User: The target is an acyltransferase from Bacillales.

Target sequence: MIYIRALFKRLIAFFYLSYLKIFHPINFNYHPFQLISLSTKFVINGKGKILLGKKIGTRRNVEFRVSDEGQLKIGANSFFNNGCLINSMEKIDIGSNVQFGPNVMVFDHDHDFRVHGGLKSGDFRKSPIKIGNNVWIGSGCVILRGTTIGDNCVIAAGSILNGEYAPNKIVMQKRQTTVIDFFEK

Starting minibinder: MSQKEFLLKVIAELRKLKAEGYKEEVARAAKGLLEAVSNSQSPNNFYLAEMTPEEKAAAMQALRELMQ

Predicted structure:
Amino acid sequence: MIYIRALFKRLIAFFYLSYLKIFHPINFNYHPFQLISLSTKFVINGKGKILLGKKIGTRRNVEFRVSDEGQLKIGANSFFNNGCLINSMEKIDIGSNVQFGPNVMVFDHDHDFRVHGGLKSGDFRKSPIKIGNNVWIGSGCVILRGTTIGDNCVIAAGSILNGEYAPNKIVMQKRQTTVIDFFEK
Amino acid sequence: MSQKEFLLKVIAELRKLKAEGYKEEVARAAKGLLEAVSNSQSPNNFYLAEMTPEEKAAAMQALRELMQ
């Protein structure tokens, strides 16, 4: 029973990815052997490109998005739990054997607020993200533009990262709450 | 280093950090690891494949204790 369900899931993933390939023949590339859920969304806009390694796993409602000239590469055996969002407008390189907890967000861009006085909207500041191999990313983490995470790191749940983290580290953030009166005194 | 050896080393380091007073930080790290080990018990998930179900259950219990 379990092996029949696993085979059926792989067949569904194969045909779903094949369908996406028809509409993105150059920009969507993947190893045919995948463990993704049917709820997985691949959004490829503009000149965006996605490259998937072997045996990528997803749970429910995972989204991989590329736009503008964004490039997303994901290494073999990496796993994305429920509700992860990976959104590239420049470059996100995720290694092999990376474990994502639920509701992790990865963005290599943010809105450039300095152009609000002009007529432009949708301008973005972009900086590449690199996540190494054998990295464990806890639930609810936000990985911001320009972040580098070395191999064999553990990122504590609820972390917000925007720095360079050397290999073989456990990354934990101390929390401090500042409470300020709402009305001016 | 294997995924099993890495997990066991991280658990040992988290115990040390908890004893040093980093209770809240350790709890958040242990929570993420617990989720990863729990997910590795699913069929067709090859993460931590070298660990037996009993070893995974023991690791999960150690991680739950770190969260307390």

Advisor: Nothing here is measured in a lab: the structures are computed, and each effect is judged by how a prediction model rates the interface.

User: What does E35D/F46T do to the binder?

Advisor: Binder Glu35, in helix 2, rests against target Pro102 and hydrogen-bonds to Ser139, while the binder's loop residue Phe46 lies on target Leu35 and Lys55. The pair is expected to make little difference, so the start remains the running best. Thr46 gains a hydrogen bond to target Asn77, but Asp35 only grazes its partners, and binder Pro43 and Asn44 lose contact with target Ile2 and Ala6, respectively. Gains and losses may cancel.

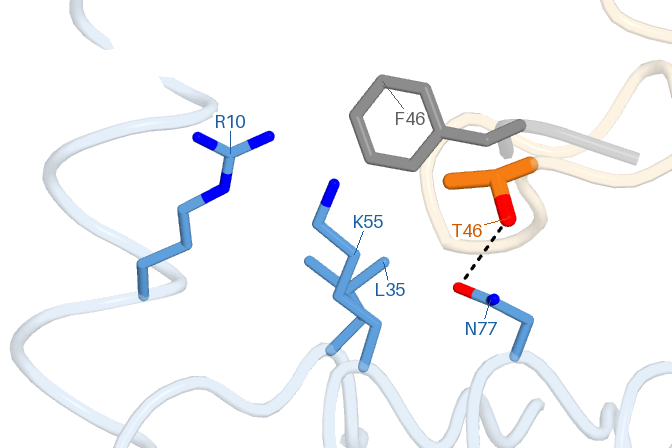
The F46T edit beside target Arg10, Leu35, Lys55 and Asn77, with the old side chain gray, the new one orange and target residues blue. Only one of the repeated predictions is pictured each time, with dashes for its possible hydrogen bonds; the text follows the consensus of the predictions, so the two can differ.

User: What about L33A?

Advisor: Binder Leu33, in helix 2, sits against target Trp136 and Val154. Shortening it is expected to help, and this variant becomes the running best. Ala33 keeps only the Trp136 contact, and binder Asn39 and Asn44 also lose contacts. Those losses don't explain the gain, though a small side chain may let the helix settle more comfortably against the bulky tryptophan.

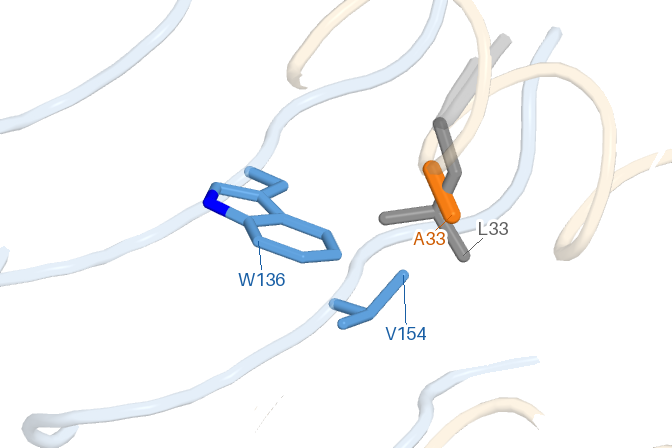
The L33A edit with target Trp136 and Val154.

User: And adding F46T by itself?

Advisor: In the running best, binder Phe46 has no consistent partner on the target. The edit is expected to help greatly and is carried forward. Thr46 hydrogen-bonds to target Asn77, and new bonds link binder Gln3 to target Asn97 and binder Asn39 to the backbone of target Phe100. A small hydroxyl side chain probably anchors the loop better. The earlier variant with Thr46 also had Asp35 and Leu33, either of which could have masked the benefit.

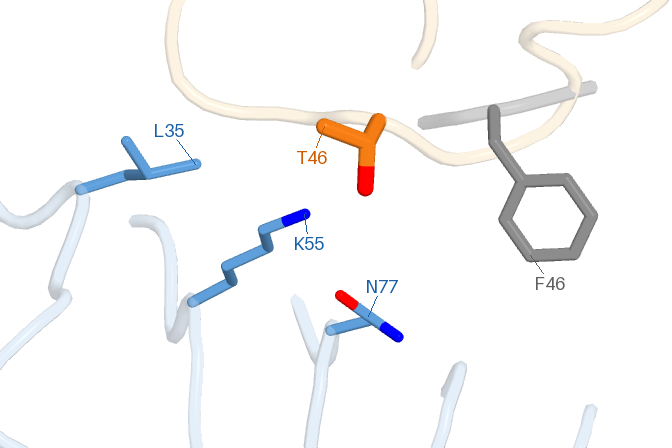
The F46T edit near target Leu35, Lys55 and Asn77, with the old binder overlaid on the new pose.

User: How does F6Q fare?

Advisor: Binder Phe6, in helix 1, nestles among target Asn134, Trp136, Asn152 and Val154. Glutamine here is expected to hurt badly. It still touches Trp136 and hydrogen-bonds to the backbones of Asn134 and Asn152, but leaves Val154, while binder Tyr47 loses its hold on target Asn97 and Asn134. The new polar bonds apparently cannot replace the ring's broad nonpolar surface.

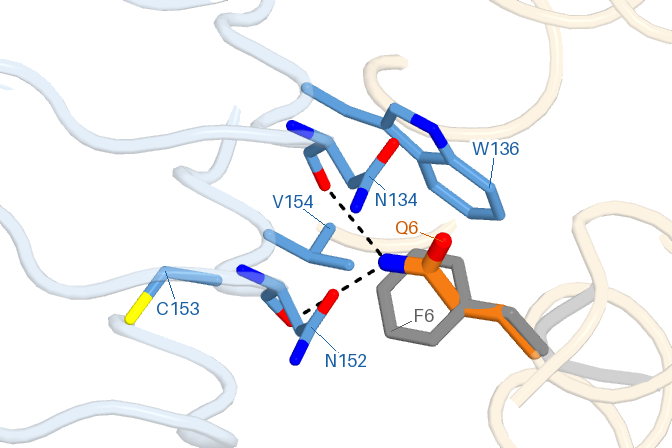
The F6Q edit among target Asn134, Trp136, Asn152 and Val154.

User: What happens with R28M?

Advisor: Binder Arg28, in helix 2, makes a backbone-to-backbone hydrogen bond with target Ala157, bonds to the backbone of Gln173 and lies against the similarly charged Arg175. No real change is expected, so arginine stays. Met28 keeps the Ala157 bond and rests against that residue. Relief from charge repulsion may offset the lost Gln173 bond.

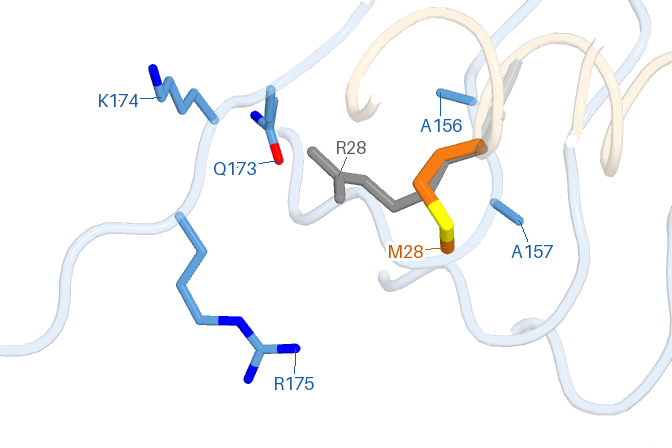
The R28M edit with target Ala157, Gln173 and Arg175.

User: And Y47W?

Advisor: Tyr47, in the binder's loop, contacts target Asn97, Gln99 and Trp136 and hydrogen-bonds to Asn134 and Trp136. The swap is expected to hurt a great deal. Trp47 keeps the packing partners but makes neither hydrogen bond, and binder Gln3 and Phe6 lose contacts too. This suggests that the site needs tyrosine's hydroxyl, or accommodates the larger ring poorly.

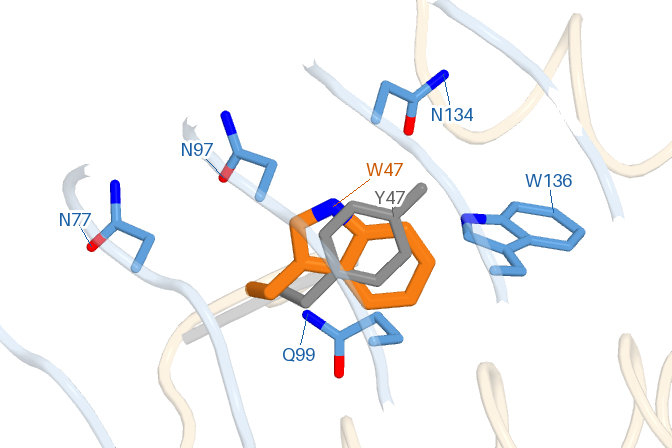
The Y47W edit beside target Asn97, Gln99, Asn134 and Trp136.

User: What does E35Q do?

Advisor: Binder Glu35 now lies along target Gly101, Pro102 and Ser139, hydrogen-bonding to both the serine's side chain and its backbone. The amide is expected to hurt. Gln35 still meets Gly101 and Pro102 but loses Ser139, and binder Gln3 lets go of target Asn97. A carboxylate, with both oxygens able to accept hydrogen bonds, probably suits the serine better.

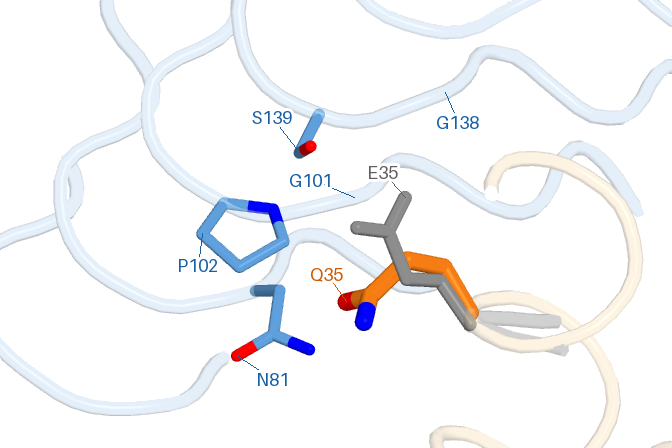
The E35Q edit with target Gly101, Pro102 and Ser139.

User: How about R28K?

Advisor: Binder Arg28 contacts target Ala157, Gln173 and Arg175, as before. Lysine is expected to be about as good and is not adopted. It retains only the backbone bond to Ala157. Since arginine, methionine and lysine fare alike, the main chain seems to matter more here than the side chain.

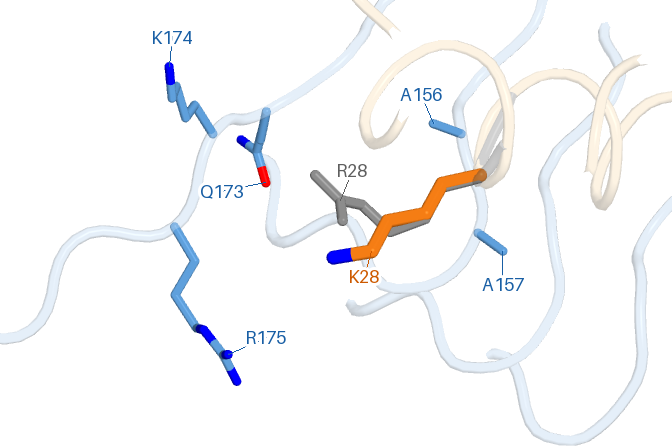
The R28K edit near target Ala157, Gln173 and Arg175.

User: What comes of A36K/N39Y?

Advisor: Both sit in the binder's helix 2. Ala36 touches target Gln99 and Trp136, while Asn39 touches target Phe79 and hydrogen-bonds to Asn81 and the Phe100 backbone. Together the edits are expected to hurt severely. The binder can no longer be placed reliably, so no new contacts can be described. Crowding is plausible, but neither edit can be singled out.

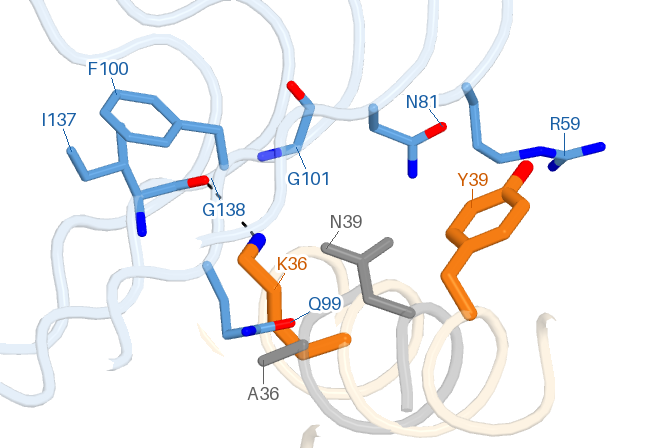
The A36K/N39Y edits with target Arg59, Asn81, Gln99 and Phe100.

User: And S42W?

Advisor: Ser42, in the binder's loop, leans on target Phe79. Tryptophan is expected to hurt. It keeps Phe79 and reaches target Arg59, while binder Glu35 picks up target Gly138. The added contacts don't account for the decline, although such a large ring might strain the loop.

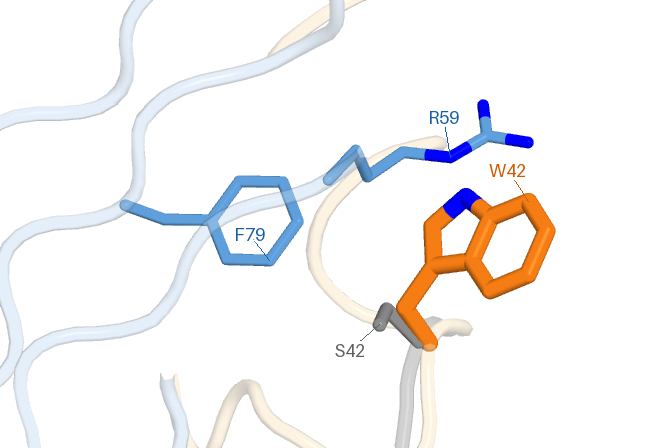
The S42W edit beside target Arg59 and Phe79.

User: What about A33I?

Advisor: Binder Ala33 rests on target Trp136. Isoleucine is expected to hurt sharply, and the prediction settles on no trustworthy arrangement of the complex. With leucine also ranking below alanine, space here is likely tight, and isoleucine's branch next to the backbone may be especially awkward.

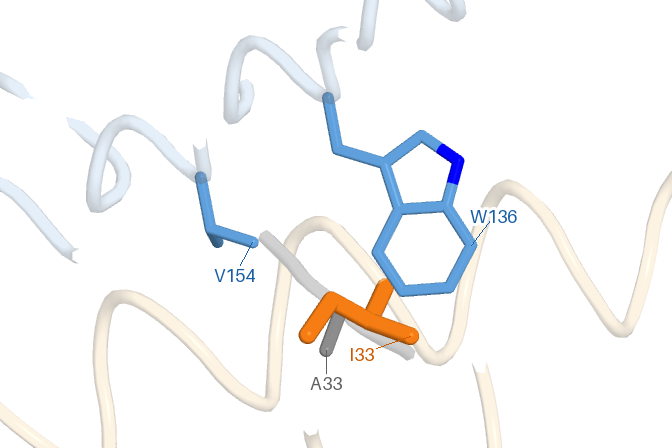
The A33I edit with target Trp136 and Val154.

User: How does E35D/N39A compare?

Advisor: Binder Glu35 holds target Ser139 and touches Gly101 and Pro102, while binder Asn39 engages target Phe79, Asn81 and Phe100. The expected effect is roughly neutral, leaving the running best unchanged. Asp35 loses Pro102 but keeps the Ser139 hydrogen bonds, and Ala39 retains only Phe79. The shorter carboxylate seems adequate in this setting and the asparagine's bonds dispensable, though the edits could be offsetting each other.

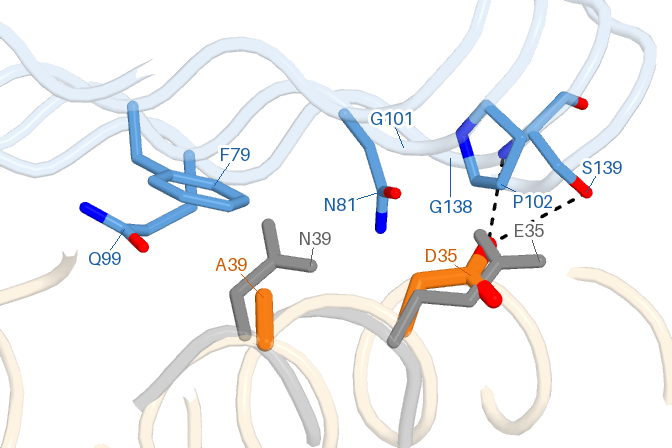
The E35D/N39A edits among target Phe79, Asn81, Gly101, Pro102 and Ser139.

User: What does S38E/N39G do?

Advisor: Binder Ser38, in helix 2, only brushes target Arg59, and binder Asn39 still contacts target Phe79, Asn81 and Phe100. This variant is expected to help and becomes the running best. Glu38 forms a salt bridge with Arg59, Gly39 gives up the asparagine's hydrogen bonds, and binder Glu35 slips off target Gly101. The charge pairing is a plausible reason, but glycine may also make room, and neither edit is tested alone.

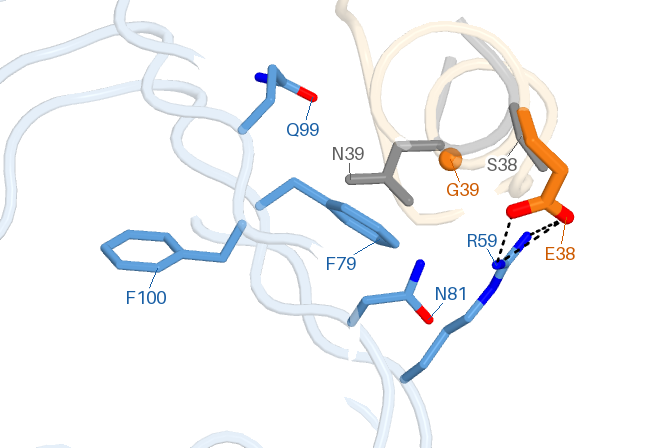
The S38E/N39G edits with target Arg59, Phe79, Asn81 and Phe100.

User: And S42D?

Advisor: Binder Ser42 still touches target Phe79. Aspartate is expected to neither help nor hurt, so serine stays. Asp42 keeps that contact and adds a salt bridge to target Arg59. With binder Glu38 already paired to that arginine, another acid may add little.

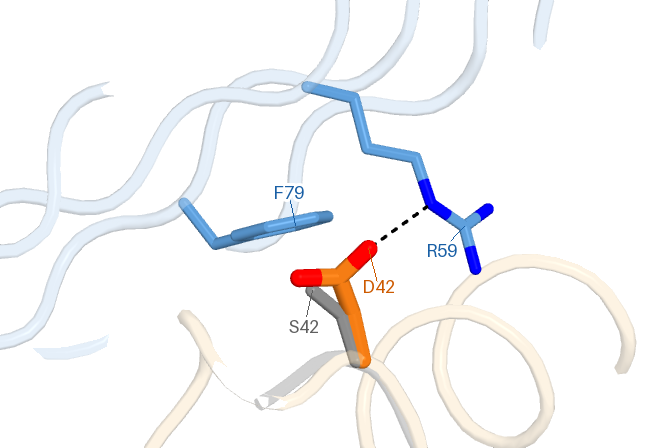
The S42D edit near target Arg59 and Phe79.

User: What happens with E38D?

Advisor: Binder Glu38 makes the salt bridge to target Arg59. Shortening it is expected to hurt greatly. Asp38 still forms the bridge, so the contacts leave the drop unexplained. Perhaps the shorter reach forces a less favorable position on the helix.

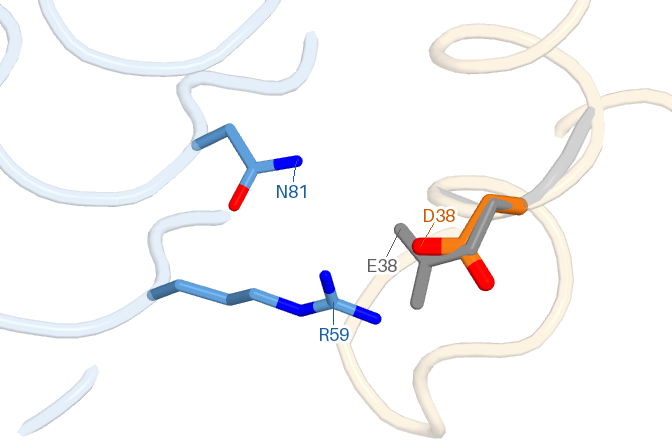
The E38D edit with target Arg59 and Asn81.

User: Which design ranks best overall?

Advisor: The variant carrying L33A/S38E/N39G/F46T ranks far above the start, and its interface is predicted with confidence.

Final sequence: MSQKEFLLKVIAELRKLKAEGYKEEVARAAKGALEAVEGSQSPNNTYLAEMTPEEKAAAMQALRELMQ

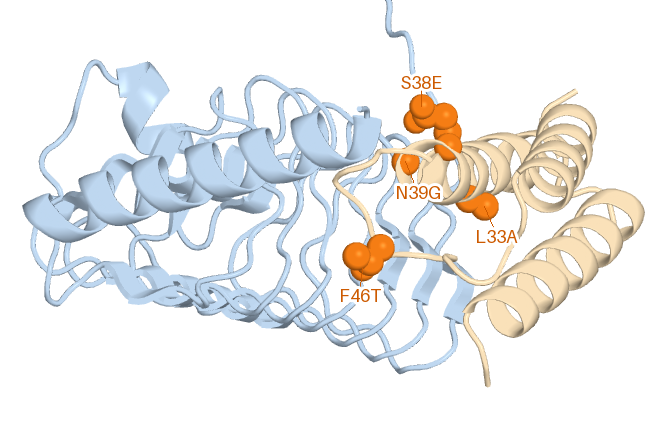
The whole final complex, with the target pale blue, the binder pale orange and side chains that differ from the start as orange spheres.

User: What does this target want from a binder?

Advisor: The predictions favor a close nonpolar fit around target Trp136, with an aromatic ring at binder position 6 and a small alanine at 33. Binder Leu7, Val10 and Ala36 complete that patch, and Leu14, Leu17 and Ala29 extend it toward target Ile170 and Met172, though none of these is varied alone.

Around that core, they favor specific polar partners: binder Tyr47 for target Asn134 and Trp136, binder Thr46 for target Asn77, and a carboxylate at binder position 35 for target Ser139. Target Arg59 is best met by glutamate at binder position 38, accompanied by Gly39. Binder position 28 bonds through its backbone and accepts all the side chains tried, while 42 takes serine or aspartate.

In the binder, the predictions argue against bulk at 33 or 42, lysine at 36 combined with tyrosine at 39, and glutamine at 6. They also disfavor the seemingly conservative E35Q, E38D and Y47W, so neither similar chemistry nor added contacts guarantee a better predicted fit.